The target was a plasmid stabilization protein from Bacteroidota.

Target sequence: MGFTVIIKQSAQKQISKLPVAYQNKVKQVILALEKQPRPHGYIKLTGTDNIYRIRVGVYRIVYEIADKHLLIYIFDVEHRKDAYR

Starting nanobody, numbered sequentially rather than by an antibody scheme: QVQLQESGGGLVQAGGSLRLSCTASGRTSSLSAMGWFRQAPGKEREFVATVSLILGITDYADSVKGRFTISRDNAKNTVYLQMNSLKPEDTAVYYCAAGRYYALRGGVDFDYWGQGTQVTVSS

Modelled complex:
């Protein structure tokens, strides 16, 4: 029916270090990917076939979509600089 | 390697409760999820519950929601399955599993498995 969402240990550790309000926001965004892997505001990373990014406030979630297997892998949740990189 | 040891199984009357425990030992620092599966005679193994060891996020099979609660004690490398309002259809061998990934609905193969503990719910 929907995608299986998998969170790597490193991403789980990154989430656990966020302020509690952002932990909750990030968890909700990640859980919602199960039904909508490409939600409004997603960015597909140029030069990749299947790596995506979503902003949550000052943080970003980096994930992979394996459409053939209905899998989503959450690799990173990290602070983004507001400045342009 | 990681070793998993289940305990707490047994015989209970319908409507009763049991609490299963699973303790992980060995190279446990790589673990980020643990869970419970069960297999009744003549049926395929099925997902029961999972928990993220780092975030505490839980997920349950629809058939056990509201009756079973998974919890963790990271200091003891142990997870528990509190099973309430047990029904005869809950009769199965219950297996503890552990892995490097957390997945909703137990949707990823776990790397390590226990030997299983029998739960029998009589009419």
């Amino acid at each position: 029916m929907g995608f299986t969402v998998i969170i790597k240990q490193s991403a789980q550790k990154q989430i656990s270090k966020l302020p509690v309000a952002y932990q909750n926001k990030v968890k909700q965004v990640i859980l919602a990917l199960e039904k909508q892997p490409r939600p409004h505001g997603y960015i597909k990373l140029t030069g990749t076939d299947n790596i995506y990014r979503i902003r949550v406030g000052v943080y970003r979630i980096v994930y992979e979509i394996a459409d053939k297997h209905l899998l989503i892998y959450i690799f990173d949740v990290e602070h983004r600089k507001d400045a342009y990189r | 390697q990681v070793q998993l040891q289940e305990s707490g199984g047994g015989l209970v009357q319908a409507g009763g409760s049991l609490r299963l425990s699973c303790t992980a030992s060995g190279r446990t620092s790589s673990l980020s999820a643990m869970g419970w599966f069960r297999q009744a005679p003549g049926k395929e193994r099925e997902f029961v519950a999972t928990v993220s060891l780092i975030l505490g996020i839980t997920d349950y099979a629809d058939s056990v929601k509201g009756r079973f609660t998974i919890s963790r004690d990271n200091a003891k490398n142990t997870v528990y399955l509190q099973m309430n309002s047990l029904k005869p259809e809950d009769t199965a061998v219950y297996y503890c599993a552990a892995g490097r990934y957390y997945a909703l609905r137990g949707g990823v193969d776990f790397d390590y498995w226990g030997q299983g503990t029998q739960v029998t719910v009589s009419s």

Every structure and effect described here was predicted by computation, and no binding was measured.

The first mutant changed the nanobody's leucine 31 to threonine, tyrosine 101 to tryptophan and arginine 105 to isoleucine, and its predicted binding was reduced. In the starting design, the backbone of Leu31 in CDR1 hydrogen-bonded to target Gln9. In CDR3, Tyr101 lay against target Ile6 and Lys8, while Arg105 only grazed target Glu34. The mutant could not be placed reliably on the target, and no single mutation could be blamed. The starting design remained the template, the best design so far and the basis for the next mutant.

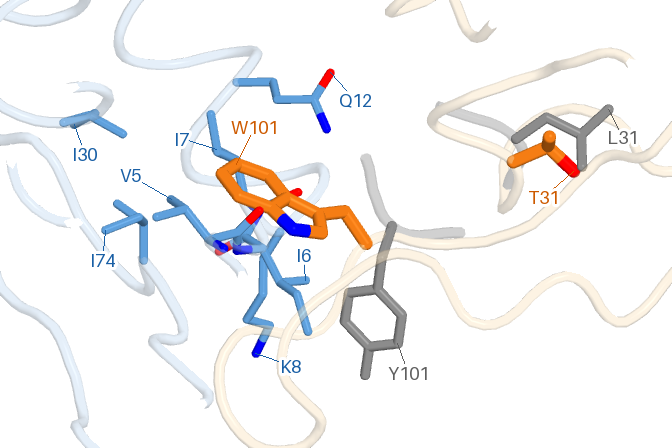
Tyrosine 101 to tryptophan and leucine 31 to threonine, laid onto the template's pose near target Ile6, Ile7 and Lys8, with old side chains gray, new ones orange and target residues blue. In every panel, a dashed line is a polar contact in that particular model; some don't hold up in repeat predictions, and the text doesn't count them.

Mutating isoleucine 54 to proline was predicted to diminish binding. This CDR2 isoleucine had rested on Gln12 and Lys13 of a target helix, and with proline the modelled pose became uncertain. Proline restricts the backbone and lacks an amide hydrogen, so it may have distorted the loop.

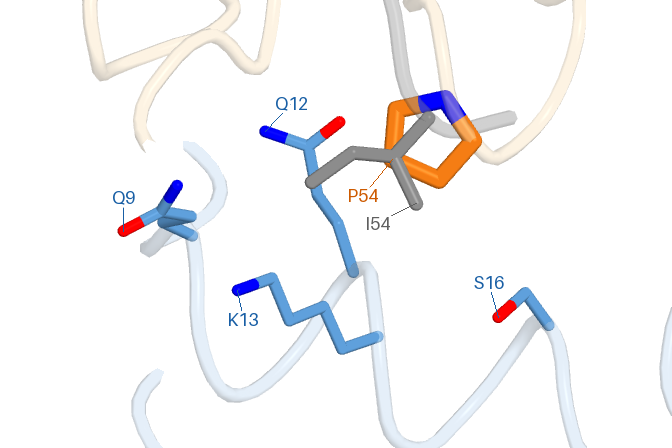
Isoleucine 54 to proline, beside target Gln9, Gln12, Lys13 and Ser16.

Leucine 31 to proline, serine 52 to asparagine and tyrosine 102 to phenylalanine were together computed to be unfavorable. All three positions had made hydrogen bonds: the Leu31 backbone to target Gln9, Ser52 to target Gln12, and the Tyr102 backbone to that of target Ile7. No dependable complex emerged, and the effects of the mutations could not be separated.

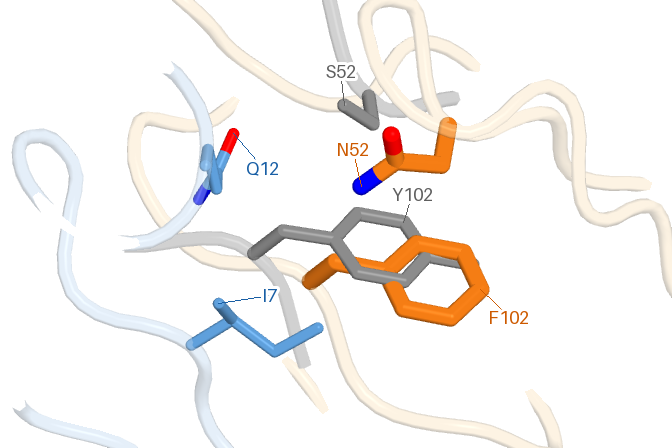
Tyrosine 102 to phenylalanine and serine 52 to asparagine, with target Ile7 and Gln12.

With leucine 55 changed to isoleucine, predicted binding was improved. Leu55 in CDR2 had nestled among the target's helical residues Gln12, Ile15, Ser16 and Lys27. Isoleucine kept all of that packing and added a backbone hydrogen bond to target Lys27. It is about as large and hydrophobic as leucine but branches closer to the main chain, which may have settled the loop into a better position for that bond. This mutant became the template.

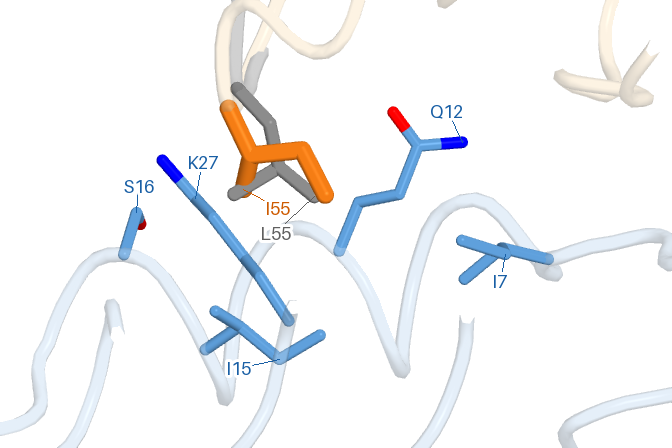
Leucine 55 to isoleucine, among target Gln12, Ile15, Ser16 and Lys27.

Isoleucine 54 to threonine was predicted to diminish binding sharply. In the new template, Ile54 lay across target Gln9, Gln12 and Lys13, whereas the mutant had no trustworthy pose. Threonine keeps the branching but offers less nonpolar surface. That loss may have mattered in this template, although the contacts did not establish a cause.

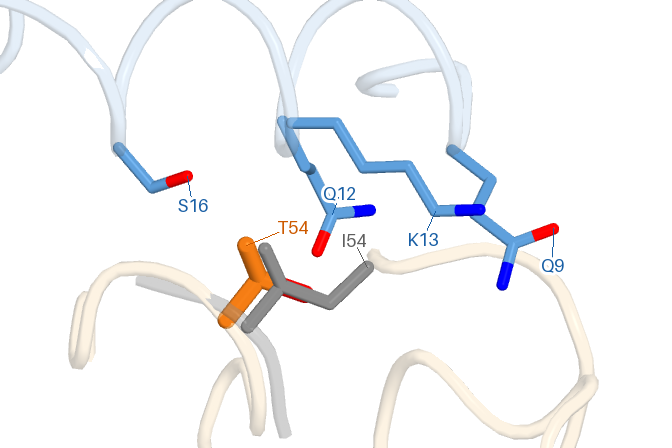
Isoleucine 54 to threonine, next to target Gln9, Gln12, Lys13 and Ser16.

Changing serine 29 to threonine left predicted binding essentially unchanged. Both residues hydrogen-bonded to target Gln9 through the CDR1 backbone, so the extra methyl group apparently had little to contribute or disturb. The template kept serine.

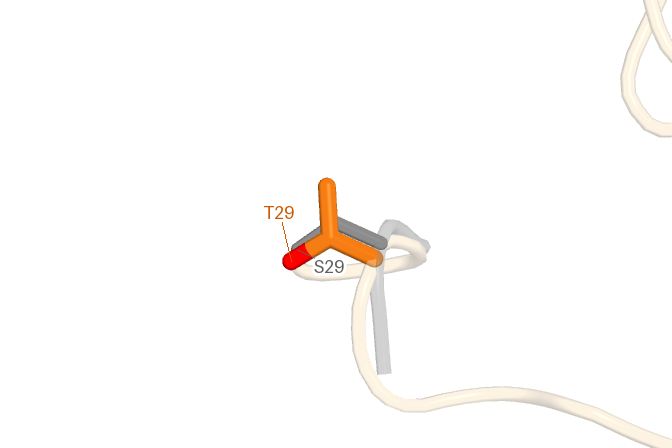
Serine 29 to threonine, with no target residue near enough to be drawn.

Tyrosine 102 to asparagine was computed to be strongly unfavorable. Tyr102 had paired backbone to backbone with Ile7 in a target strand, and the mutant could not be docked with any certainty. Asparagine could make the same bond in principle, but it is small, polar and poorly suited to extended strands, so it may have failed to hold CDR3 in the shape needed.

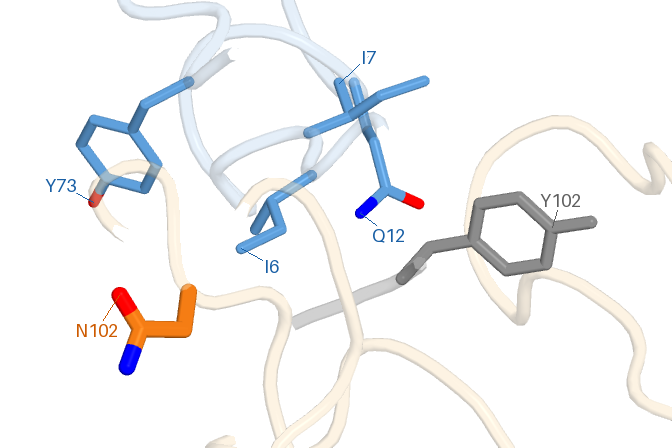
Tyrosine 102 to asparagine, laid onto the template's pose by target Ile6, Ile7, Gln12 and Tyr73.

Predicted binding was also greatly reduced by tyrosine 102 to glutamate. Again a well-defined complex, with its backbone bond to target Ile7, gave way to an uncertain one. Taken with asparagine, this suggested that the position needed nonpolar bulk, and that a charge was costly beside the hydrophobic target isoleucine.

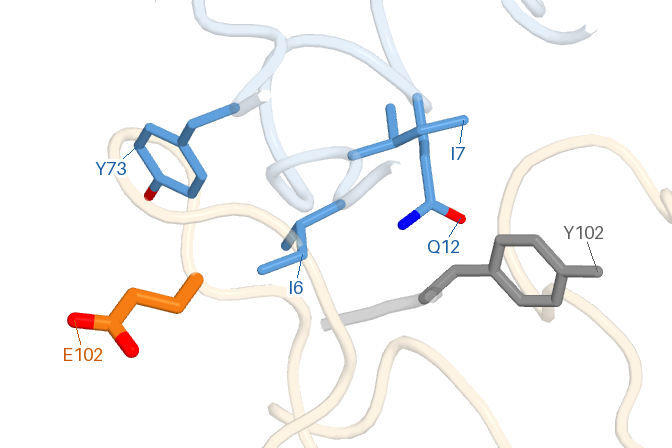
Tyrosine 102 to glutamate, laid onto the template's pose by target Ile6, Ile7, Gln12 and Tyr73.

The mutation of serine 52 to arginine was predicted to diminish binding severely. The small CDR2 serine had hydrogen-bonded to target Gln12, and no reliable pose was found with arginine. Arginine is a capable hydrogen-bond donor, but it was probably too long for a place so close to the target.

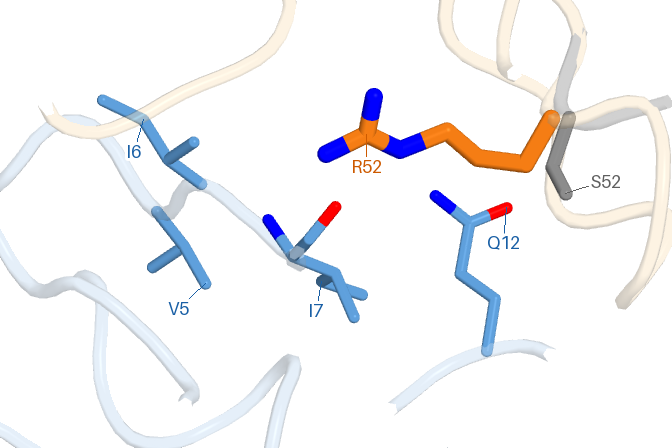
Serine 52 to arginine, laid onto the template's pose near target Val5, Ile6, Ile7 and Gln12.

Alanine 103 to tryptophan was computed to be unfavorable. Ala103 in CDR3 had packed against target Ile6, and tryptophan kept that contact while also reaching Thr4 on the same target strand. The contacts did not explain the loss, but they showed that covering more of the target need not help.

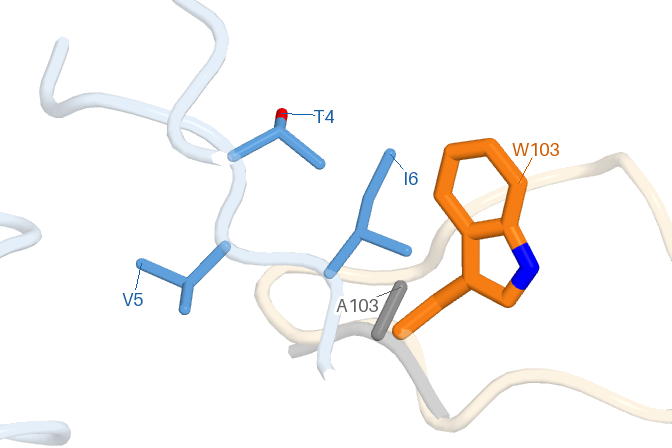
Alanine 103 to tryptophan, along target Thr4, Val5 and Ile6.

When serine 52 was changed to tyrosine, predicted binding was much reduced. The model no longer settled on a pose, so nothing could be seen replacing the serine's bond to target Gln12. Tyrosine also carries a hydroxyl, but at the far end of a large ring. As with arginine, lack of room was the likely problem.

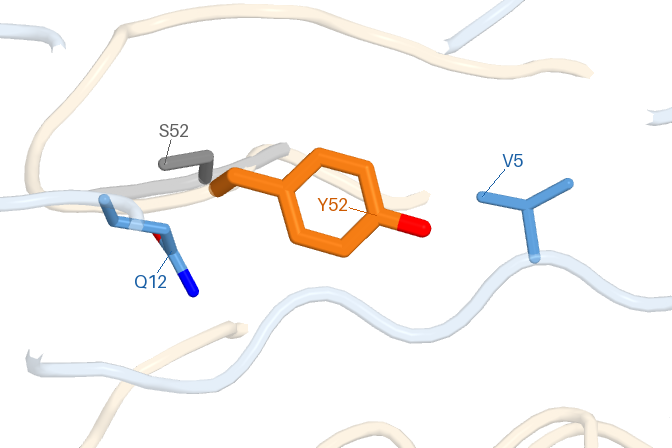
Serine 52 to tyrosine, laid onto the template's pose near target Val5 and Gln12.

Tyrosine 101 to aspartate was predicted to boost binding greatly. The tyrosine had leaned on target Ile6, Lys8 and Tyr73. Aspartate gave up the Ile6 and Tyr73 contacts but stayed against Lys8, formed a salt bridge with it, and hydrogen-bonded to the backbone of target Gln9. A short carboxylate seemed well matched to this spot between the target's strand and helix, where a positive side chain and a backbone amide were both within reach. The mutant became the template.

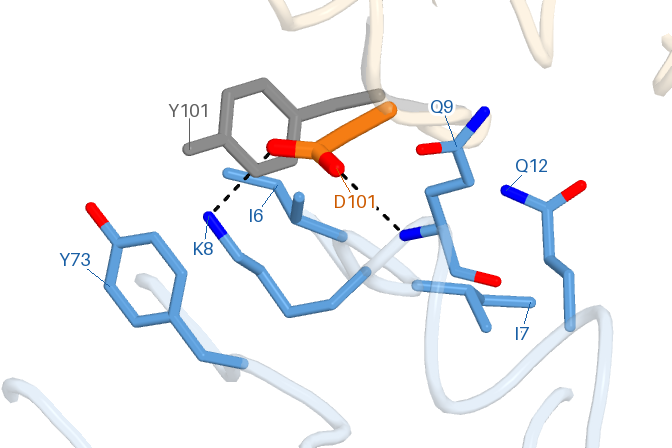
Tyrosine 101 to aspartate, with target Ile6, Lys8, Gln9 and Tyr73.

Replacing that residue in turn, aspartate 101 to glutamine, was computed to be highly unfavorable. Glutamine touched target Ile6 and hydrogen-bonded to target Tyr73, but the salt bridge to Lys8 and the bond to the Gln9 backbone were gone. The nanobody's Ser29 also lost its bond to target Gln9. Polarity alone appeared insufficient, pointing to aspartate's charge, its short reach or both. Asp101 was retained.

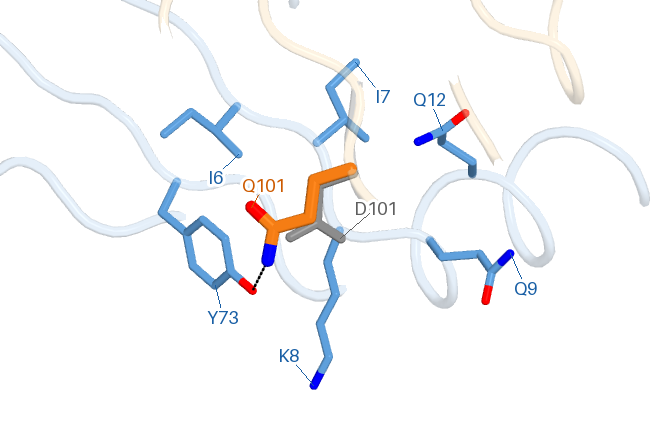
Aspartate 101 to glutamine, with target Ile6, Lys8, Gln9 and Tyr73.

Isoleucine 54 to tyrosine was computed to be roughly neutral. The ring preserved the packing on target Gln12 and Lys13 and extended it to Gln9. Elsewhere, the nanobody's Ser52 lost its hydrogen bond to target Gln12, and Ala103 came away from target Ile6. Gains and losses may have cancelled, and the template stayed as it was.

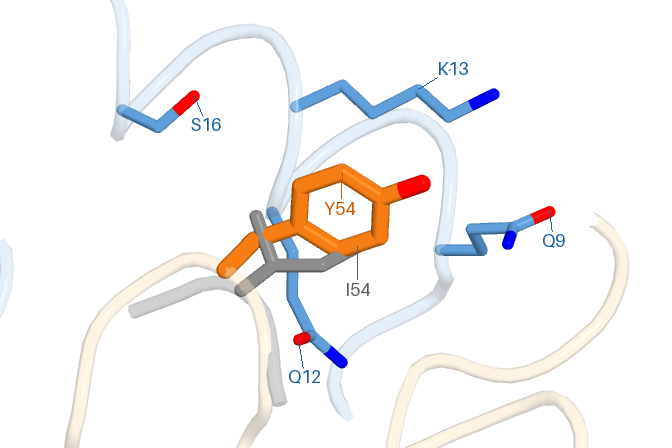
Isoleucine 54 to tyrosine, against target Gln9, Gln12 and Lys13.

A mutant combining isoleucine 54 to serine, tyrosine 102 to valine and alanine 103 to glycine was predicted to diminish binding. Ser54 only brushed target Gln12 and Ser16, and Gly103 scarcely met target Val5 and Ile6, where the larger residues had packed on the helix and strand. Val102 kept the backbone bond to target Ile7 and added packing on Ile7 and Gln12, consistent with a preference for nonpolar residues there.

The surrounding contacts also shifted. The nanobody's Ser32 switched its hydrogen bond from target Gln12 to Gln9, and Arg100 gained a backbone bond to target Gln12, while Ser29 let go of target Gln9 and Val108 left target Ile6. Thinner packing may have outweighed the gains, but no mutation was isolated, and none was kept.

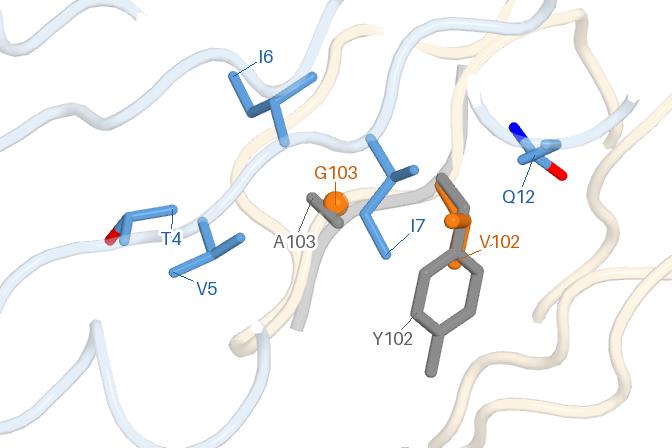
Tyrosine 102 to valine and alanine 103 to glycine, along target Val5, Ile6, Ile7 and Gln12.

Tyrosine 102 to phenylalanine, this time alone, improved predicted binding. Phenylalanine maintained the backbone pairing with target Ile7 and now packed against that residue too, although the nanobody's Ser29 lost its bond to target Gln9. Removing the hydroxyl probably let the ring sit more comfortably by the isoleucine, in keeping with the poor results for asparagine and glutamate. The same mutation had been part of an unfavorable triple mutant on the starting design, which showed how little a combination reveals about its members. This mutant became the template.

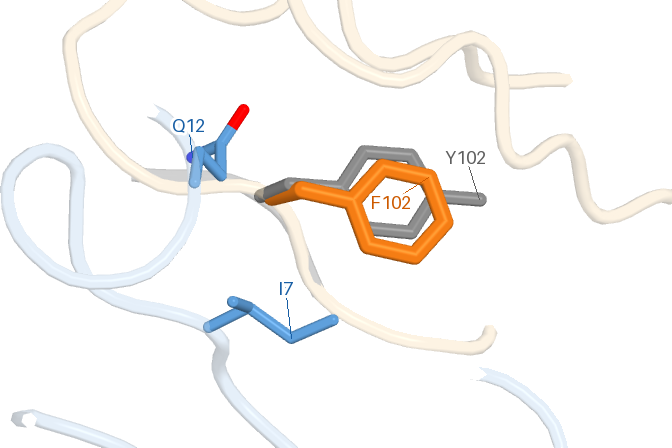
Tyrosine 102 to phenylalanine, beside target Ile7 and Gln12.

Isoleucine 54 to threonine, leucine 104 to tyrosine and glycine 107 to arginine were jointly predicted to boost binding. Thr54 made only glancing contact with target Gln12, Lys13 and Ser16, in place of isoleucine's packing. Tyr104 kept leucine's backbone pairing with target Val5 and its packing on target Leu31 and Glu34, but no longer packed on Val5. Arg107, like the glycine before it, hardly touched the target, skimming Thr4. Nearby, the nanobody's Arg105 gained a backbone hydrogen bond to target Thr4 and traded a salt bridge with Glu34 for packing against it, while Ala103 lost its contact with target Ile6.

The new bond at Thr4 may have helped secure CDR3 along the strand, but none of the mutations could be credited individually. Threonine 54 alone had been strongly unfavorable in an earlier template, so its effect seemed to depend on the rest of the interface. All three mutations were carried forward.

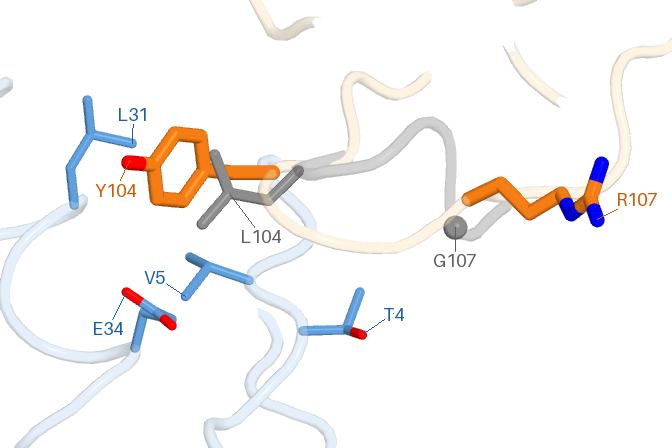
Leucine 104 to tyrosine and glycine 107 to arginine, with target Thr4, Val5, Leu31 and Glu34.

That mutant was the best design overall, with a confidently modelled interface and predicted binding greatly improved over the start. It differed from the starting nanobody at Thr54, Ile55, Asp101, Phe102, Tyr104 and Arg107.

Final sequence: QVQLQESGGGLVQAGGSLRLSCTASGRTSSLSAMGWFRQAPGKEREFVATVSLTIGITDYADSVKGRFTISRDNAKNTVYLQMNSLKPEDTAVYYCAAGRDFAYRGRVDFDYWGQGTQVTVSS

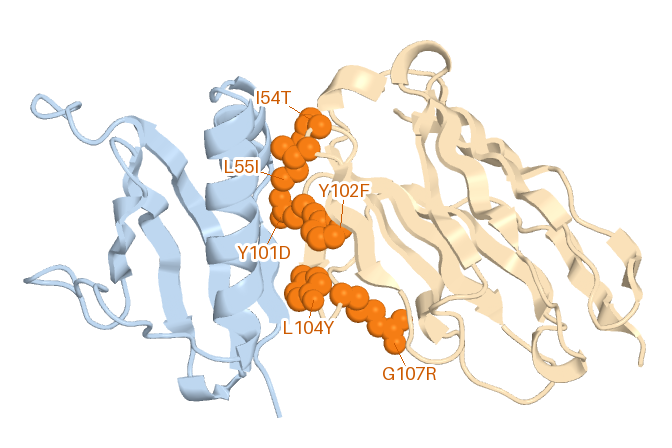
The whole final complex, with the target pale blue, the nanobody pale orange and the side chains that differ from the start as orange spheres.

The predictions favored a binder that ran CDR3 along the target strand from Thr4 to Ile7, with backbone hydrogen bonds from nanobody positions 102, 104 and 105. The clearest side-chain preference was for aspartate at 101, engaging target Lys8 and the Gln9 backbone. Position 102 favored a hydrophobic residue against target Ile7, with phenylalanine the best tested. Leucine and tyrosine at 104 both covered target Leu31 and Glu34, and the nanobody's Val108 rested on target Ile6.

On the helices, the predictions favored isoleucine at 55 among target Gln12, Ile15, Ser16 and Lys27, with the nanobody's Ile57 beside it on target Lys27 and Leu31. A small serine at 52 suited target Gln12, while the nanobody's Ser30 and Ser32 held target Gln9. Position 54 depended on context, and position 29 accepted either serine or threonine. The predictions argued against bulky residues at 52, proline at 54, glutamine in place of Asp101, asparagine or glutamate at 102, and tryptophan at 103.